Shaping a minibinder for a protein with a PD1-like DNA-binding motif

The target is a predicted DNA-binding protein from Oscillospiraceae that carries a PD1-like DNA-binding motif.

Target sequence: MPAIMNHKIGRLLAIRLGPGEDLLRGILESCQKYDFQNAALLSGIGSLKEVRIFNECLMSTTGEEIVYGYDQEPRAWGGRQGVMELCSVKGTVYTSPNGKSTHDLHVAFSNSAGTVLGGRLAEGSLVNLTAEIVIGELL

The site lies mostly on β-strands, taking in target residues Lys8 to Arg16, Leu42, Ser43, Ile45 and Glu132 to Val134, along with Tyr34 on a helix and Phe36 in a loop.

The starting binder has 66 residues: MSEEEKFLIEQEKKLSDAVRFLRENPELAKDGDQADAAAAMVGYRANGGDEAFIVSVDELRRKVKE

Here is the predicted structure of the unmutated complex.
């Protein structure tokens, strides 16, 4: 049986991040600034000059079992790898009453060859020209 | 005029554009959250500003019906 949660969207928040801004920090700070305590990203597209993500990684195989771990350090794209399209940033942001934020945000991005990659968004993902994001307040 | 009043005036201009978008696209307006999100982005882009756009979904939908 799936877990079911019913939410309403209270407010919408539309923002644009500009060159050199950190995608993750910009999203978290905007939610904090406007007091969006429980939020979902409804849309997020743009261009990035740096991407940092975490993803699952193969740790070992034992017999016929495969064991996956998780990145301890973010994987990085940028510099000579060129500018990338931010195809999607999605997920949730929760800011507790004491001001601490937690998030579960994932990205899909593409390079100039059209290869699509992705993972969990990390700090250090930097906007190239713009990133345009719509955030919904979950009530 | 205070900064808060200036911000609210700009929000009203953006709201006007968001409302117009939904009125001009009535079949999309039936799709709830996605139509509302698109309207918010249209409103945000109005007049080329860098300011955030914030709108209550209930207010947006009520204005569309006025």

It meets the site with its third helix, a loop, a short strand and the start of its fourth helix. All structures and binding effects here are computed, not measured. Each candidate is built from and compared with the baseline, the best design so far.

Problem: Ile54, on the binder's strand, rests against target Arg11, Leu13 and Tyr34. What does I54L do?

Solution: It scores far below the baseline and yields no reliable bound structure. Isoleucine branches at its β-carbon, next to the backbone, a shape that suits strands. Leucine branches farther out, which may explain the loss.

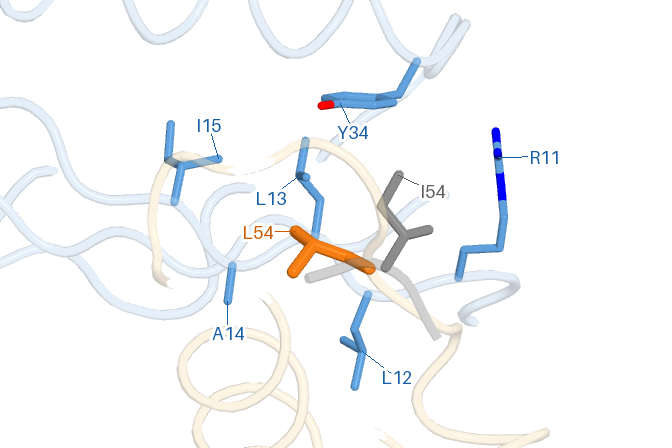
I54L overlaid on the baseline pose, with the old side chain gray, the new one orange and target residues, including Arg11, Leu13 and Tyr34, blue. These views use one predicted model apiece and draw its polar contacts as dashes; the text goes by what most predictions agree on, which may be fewer bonds.

Problem: Asp36, in the binder's third helix, only grazes target Leu12. How does D36E fare?

Solution: It is predicted to impair binding greatly, and the binder's placement becomes uncertain. The charge is unchanged, and so slight a contact does not explain the result.

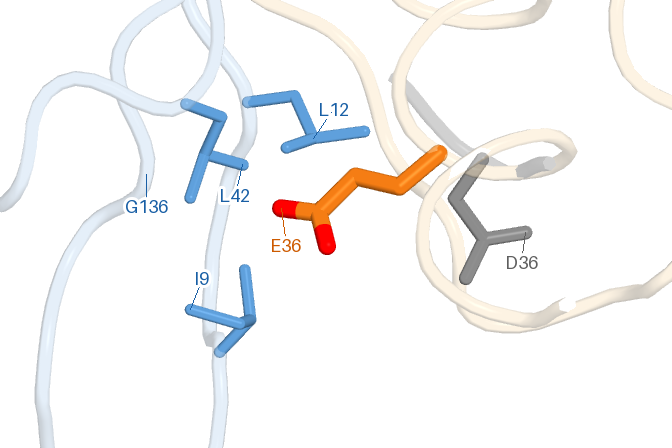
D36E overlaid on the baseline pose, near target Ile9, Leu12 and Leu42.

Problem: Tyr44, in the same binder helix, lies against target Ala14, Ile15 and Arg16. What follows from Y44L?

Solution: The candidate scores above the baseline and replaces it. Leu44 keeps those contacts, reaches target Glu132 and makes a backbone hydrogen bond to target Arg16. Binder Glu51 gains a backbone hydrogen bond and a salt bridge with that arginine, and binder Arg45 settles against Glu132, while the binder's strand loses some packing with target Leu12 and Leu13. The smaller nonpolar side chain may let the helix and loop sit more snugly.

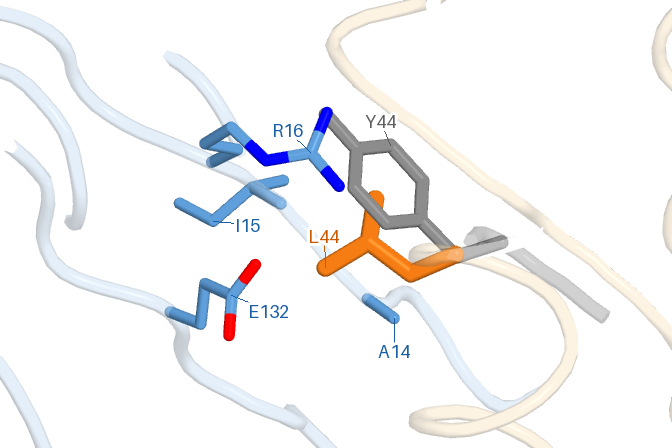
Y44L with target Ala14, Ile15, Arg16 and Glu132.

Problem: On the binder's strand, Val55 shares a backbone hydrogen bond with target Leu12. What happens with V55Q?

Solution: This candidate scores far below the baseline, with no dependable pose. Glutamine offers the same backbone groups, so the likely cause is its flexible, polar side chain, which may support the strand pairing less well.

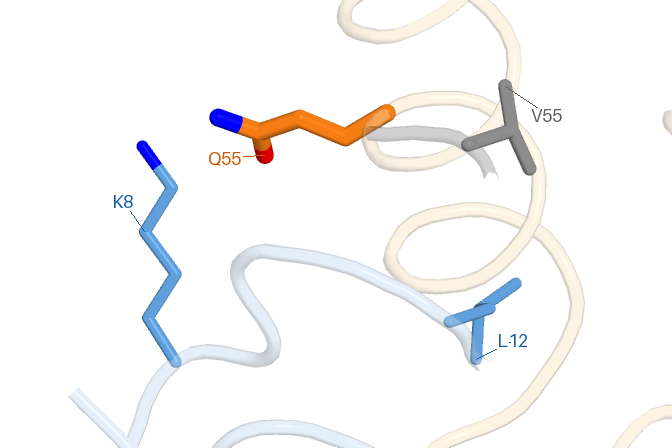
V55Q placed on the baseline pose, beside target Lys8 and Leu12.

Problem: Ala52, in the binder's loop, lightly brushes target Leu13, Ala14, Ile15 and Tyr34. What is the effect of A52P?

Solution: It is predicted to improve binding and is carried forward. Pro52 nestles against target Tyr34, and binder Ala40 gains contact with target Val134. Binder Asp50 forms a salt bridge with target Arg16 as Glu51 loses its bonds there. Proline probably stiffens the loop while offering the aromatic ring a compact nonpolar surface.

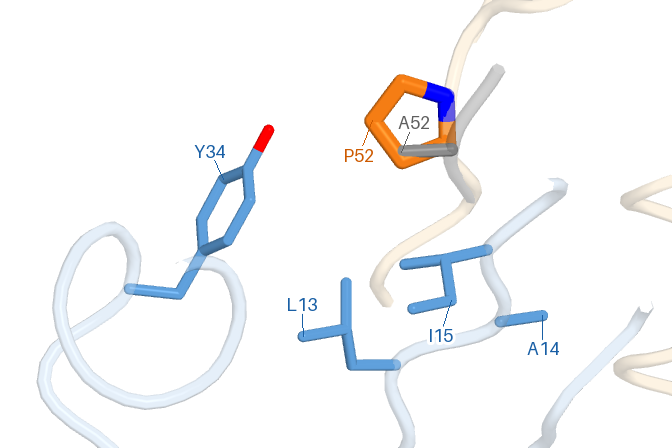
A52P with target Leu13, Ala14, Ile15 and Tyr34.

Problem: Binder Leu44 contacts target Ala14, Ile15, Arg16 and Glu132, while binder Val55 now both touches and hydrogen-bonds to target Leu12. How does L44D/V55H compare?

Solution: The pair scores far below the baseline, and no clear complex emerges. A negative charge near target Glu132 could be costly, as could a bulky ring on the strand, but this candidate cannot separate the two.

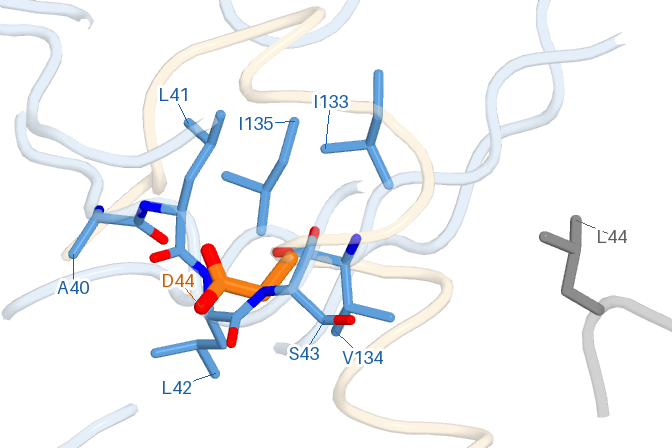
L44D overlaid on the baseline pose, with target Leu42, Ser43, Ile133 and Val134.

Problem: Binder Leu44 spans the surface from target Ala14, Ile15 and Arg16 to Glu132. What about L44H?

Solution: Binding is predicted to be greatly impaired. His44 retains only target Ala14 and Ile15, and binder Ala40 loses target Val134. Since tyrosine is workable here in the starting design, a ring alone is unlikely to be the trouble. Histidine's polarity may suit this patch poorly.

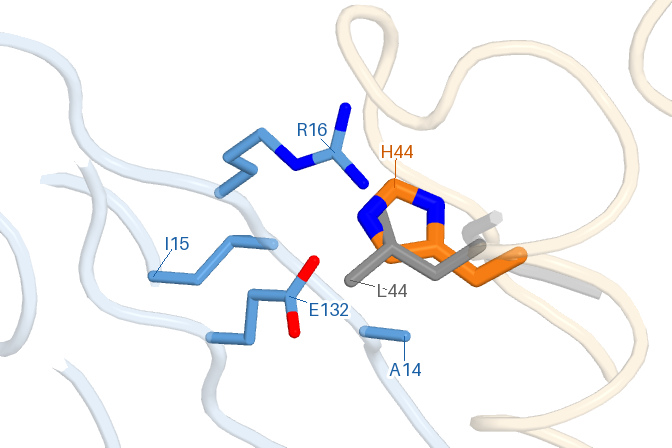
L44H with target Ala14, Ile15, Arg16 and Glu132.

Problem: Leu60, in the binder's fourth helix, makes only glancing contact with target Leu12. What does L60Y bring?

Solution: It scores far below the baseline and has no trustworthy pose. The target contact offers little explanation, though the larger ring might disturb the binder's own packing.

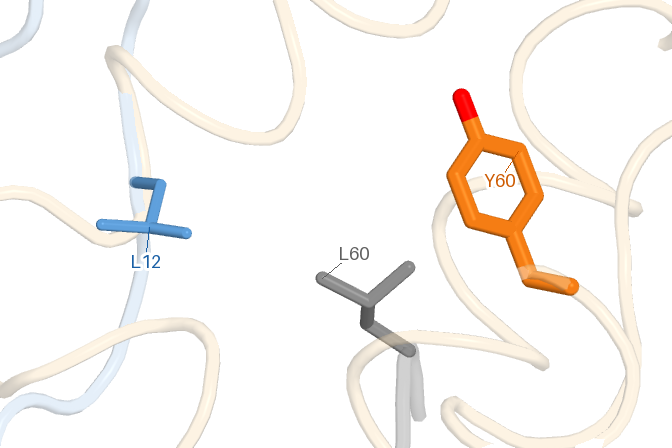
L60Y placed on the baseline pose, next to target Leu12.

Problem: In the binder's third helix, Ala40 touches target Leu12 and Val134, and Met41 touches target Glu132 and Val134. What comes of A40P/M41I?

Solution: Together they are predicted to impair binding severely, leaving the bound arrangement unresolved. Proline interrupts a helix's hydrogen bonds, and isoleucine lacks methionine's flexible reach, so either could be responsible.

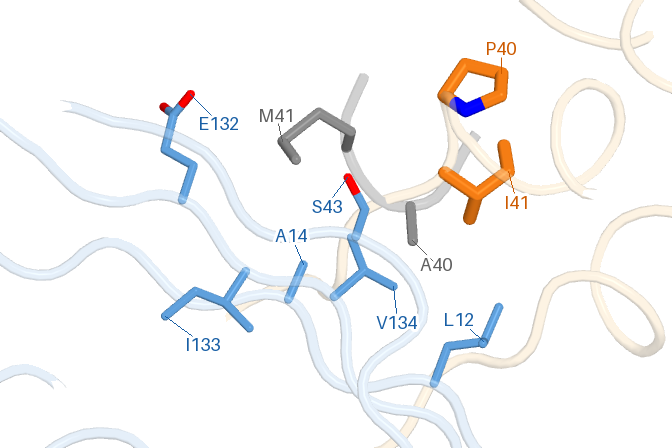
A40P/M41I overlaid on the baseline pose, with target Leu12, Glu132 and Val134.

Problem: Pro52 of the binder's loop leans on target Tyr34. How does P52L turn out?

Solution: It scores far below the baseline, without a reliable placement. With alanine workable and proline preferred, the position seems to need a compact residue, and leucine may be too large.

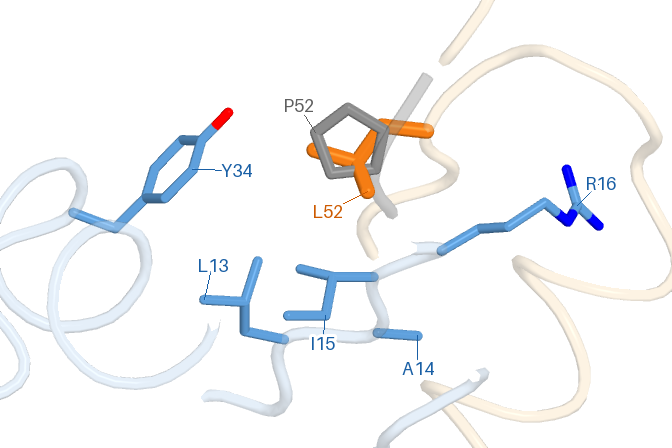
P52L placed on the baseline pose, near target Leu13, Ile15 and Tyr34.

Problem: Binder Val55 meets target Leu12 through both packing and a backbone hydrogen bond. What does V55H do alone?

Solution: It is predicted to impair binding greatly, and no pose is well supported. This substitution could thus account for the L44D/V55H result, leaving aspartate's own effect unknown. Like glutamine, histidine is probably too large or polar for this strand position.

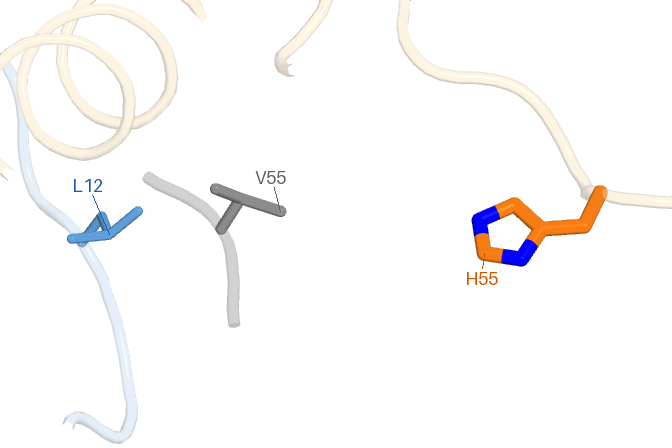
V55H overlaid on the baseline pose, beside target Leu12.

Problem: Phe7, in the binder's first helix, skims target Tyr34, and Ser56, on its strand, skims target Gly10 and Arg11. Where does F7Y/S56A land?

Solution: It scores far below the baseline, with the binder's position uncertain. One substitution adds a hydroxyl and the other removes one. The faint contacts neither explain the drop nor show which matters.

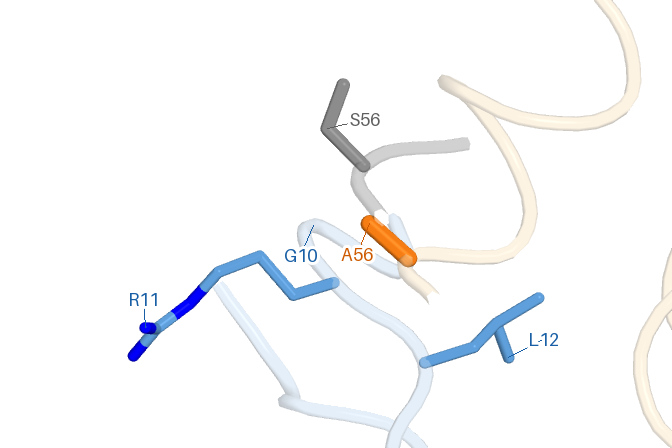
S56A placed on the baseline pose, with target Gly10, Arg11 and Leu12.

Problem: Val57 begins the binder's fourth helix, touching target Ile9 and Leu12 and sharing a backbone hydrogen bond with Gly10. What results from V57H?

Solution: The candidate scores below the baseline. His57 keeps target Ile9 and the hydrogen bond but loses Leu12. Binder Ala40 also loses that leucine as binder Asp36 gains it, and binder Asp33 parts from Ile9. Valine seems the better match for this aliphatic patch.

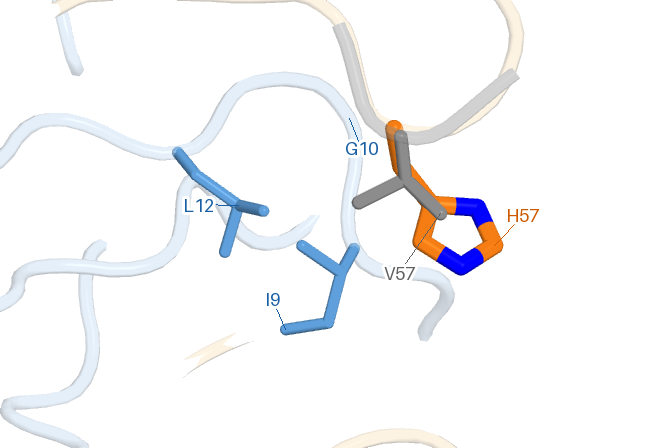
V57H with target Ile9, Gly10 and Leu12.

Problem: Asp33, in the binder's third helix, sits against target Ile9, and Asp50, in its loop, forms a salt bridge with target Arg16. What does D33I/D50K do?

Solution: The pair is predicted to improve binding and becomes the baseline. Ile33 keeps the contact with Ile9, while Lys50 hardly reaches Arg16. A backbone hydrogen bond to that arginine passes from binder Gly49 to Gly48, and binder Arg45 now lies near it despite their like charges. A nonpolar partner for Ile9 may outweigh the lost salt bridge, but neither substitution is tested alone.

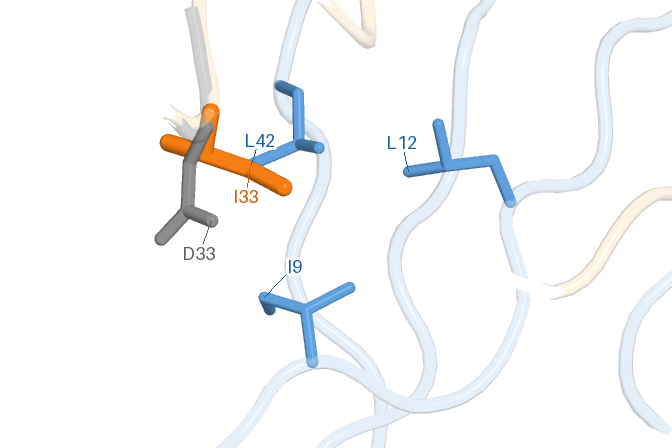
D33I with target Ile9, Leu12 and Leu42.

Problem: From the binder's third helix, Met41 lies across target Glu132 and Val134. How does M41R compare?

Solution: It scores about level with the baseline and is not kept. Arg41 forms a salt bridge with target Glu132 and reaches Ile45, but both it and binder Ala40 lose target Val134. The new charge pairing may roughly offset the lost nonpolar contact.

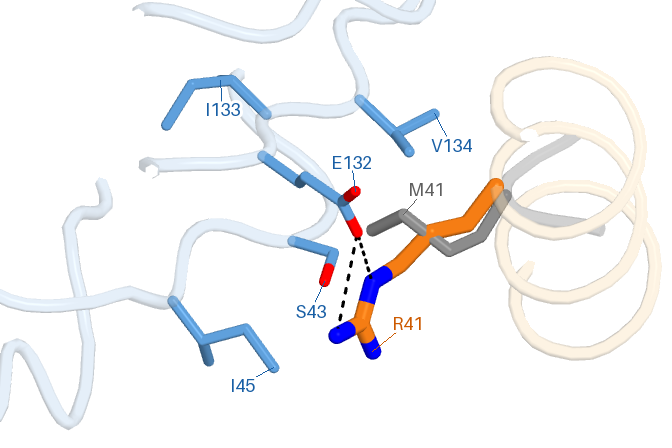
M41R with target Ile45, Glu132 and Val134.

Problem: Ile54 on the binder's strand now contacts target Arg11, Tyr34 and Phe36. What is the effect of I54V?

Solution: Predicted binding is essentially unchanged, and isoleucine stays. Val54 holds target Arg11 and Tyr34 but no longer reaches Phe36. Set beside I54L, this suggests that β-branching matters more here than size.

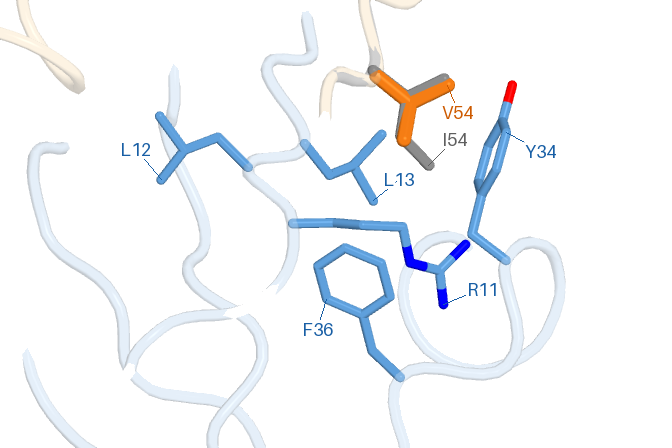
I54V with target Arg11, Tyr34 and Phe36.

Problem: Binder Pro52 rests on target Tyr34, and binder Val55 pairs with the backbone of target Leu12. What happens with P52I/V55T?

Solution: This candidate scores far below the baseline and gives no convincing complex. Isoleucine may crowd the loop, and threonine adds polarity despite its valine-like shape. Both readings fit earlier candidates, but neither is isolated.

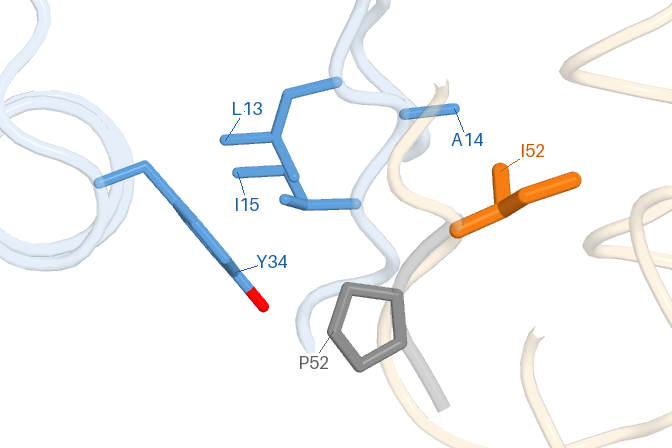
P52I with target Leu13, Ala14, Ile15 and Tyr34.

Problem: In the binder's third helix, Asp36 grazes target Leu12, while Arg45 lies near target Arg16 and rests against Glu132 in a salt bridge. How does D36M/R45L fare?

Solution: It is predicted to impair binding greatly. Met36 still only brushes Leu12, Leu45 scarcely reaches Arg16 or Glu132, and binder Ala40 loses target Val134. The missing salt bridge is a plausible cause, although D36E shows that position 36 is also sensitive.

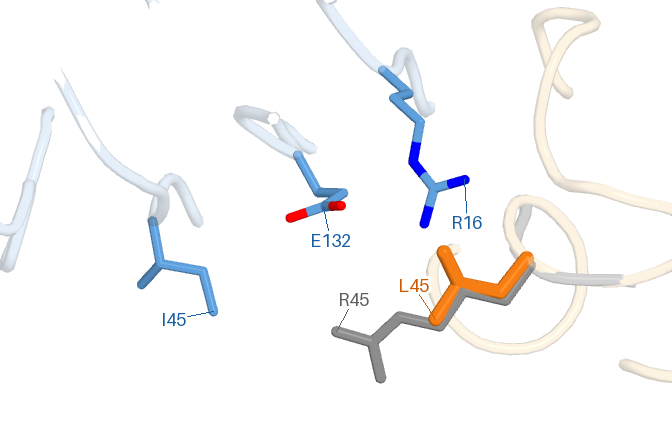
R45L with target Arg16, Ile45 and Glu132.

The best design overall carries D33I/Y44L/D50K/A52P. It scores far above the starting binder, and its interface is predicted with confidence.

Final sequence: MSEEEKFLIEQEKKLSDAVRFLRENPELAKDGIQADAAAAMVGLRANGGKEPFIVSVDELRRKVKE

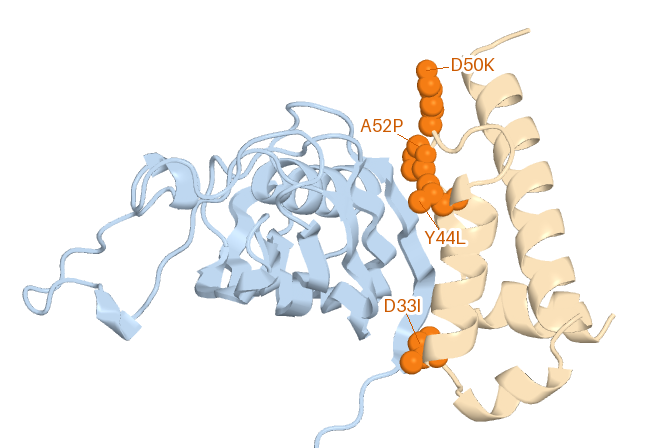
The final complex, with the target pale blue, the binder pale orange and the side chains of D33I/Y44L/D50K/A52P as orange spheres.

The predictions favor a binder whose Phe53, Val55 and Val57 pair, backbone to backbone, with target Ala14, Leu12 and Gly10. Nonpolar, β-branched side chains suit this stretch: isoleucine or valine at binder position 54, and valine at 55 and 57. Just before it, a compact proline at 52 fits against target Tyr34.

Along the binder's third helix, they favor leucine at 44 against target Ala14 to Arg16, and methionine or arginine at 41 beside target Glu132. With less certainty, because the evidence comes from paired substitutions, they support alanine at 40, arginine at 45 for its salt bridge to target Glu132, and isoleucine at 33 against target Ile9 together with lysine at loop position 50.

In the binder, they argue against histidine at 44, 55 or 57, glutamine at 55, and leucine at 52 or 54. They also favor keeping Asp36 and Leu60, where larger side chains bring steep predicted losses even though the original residues hardly meet the target.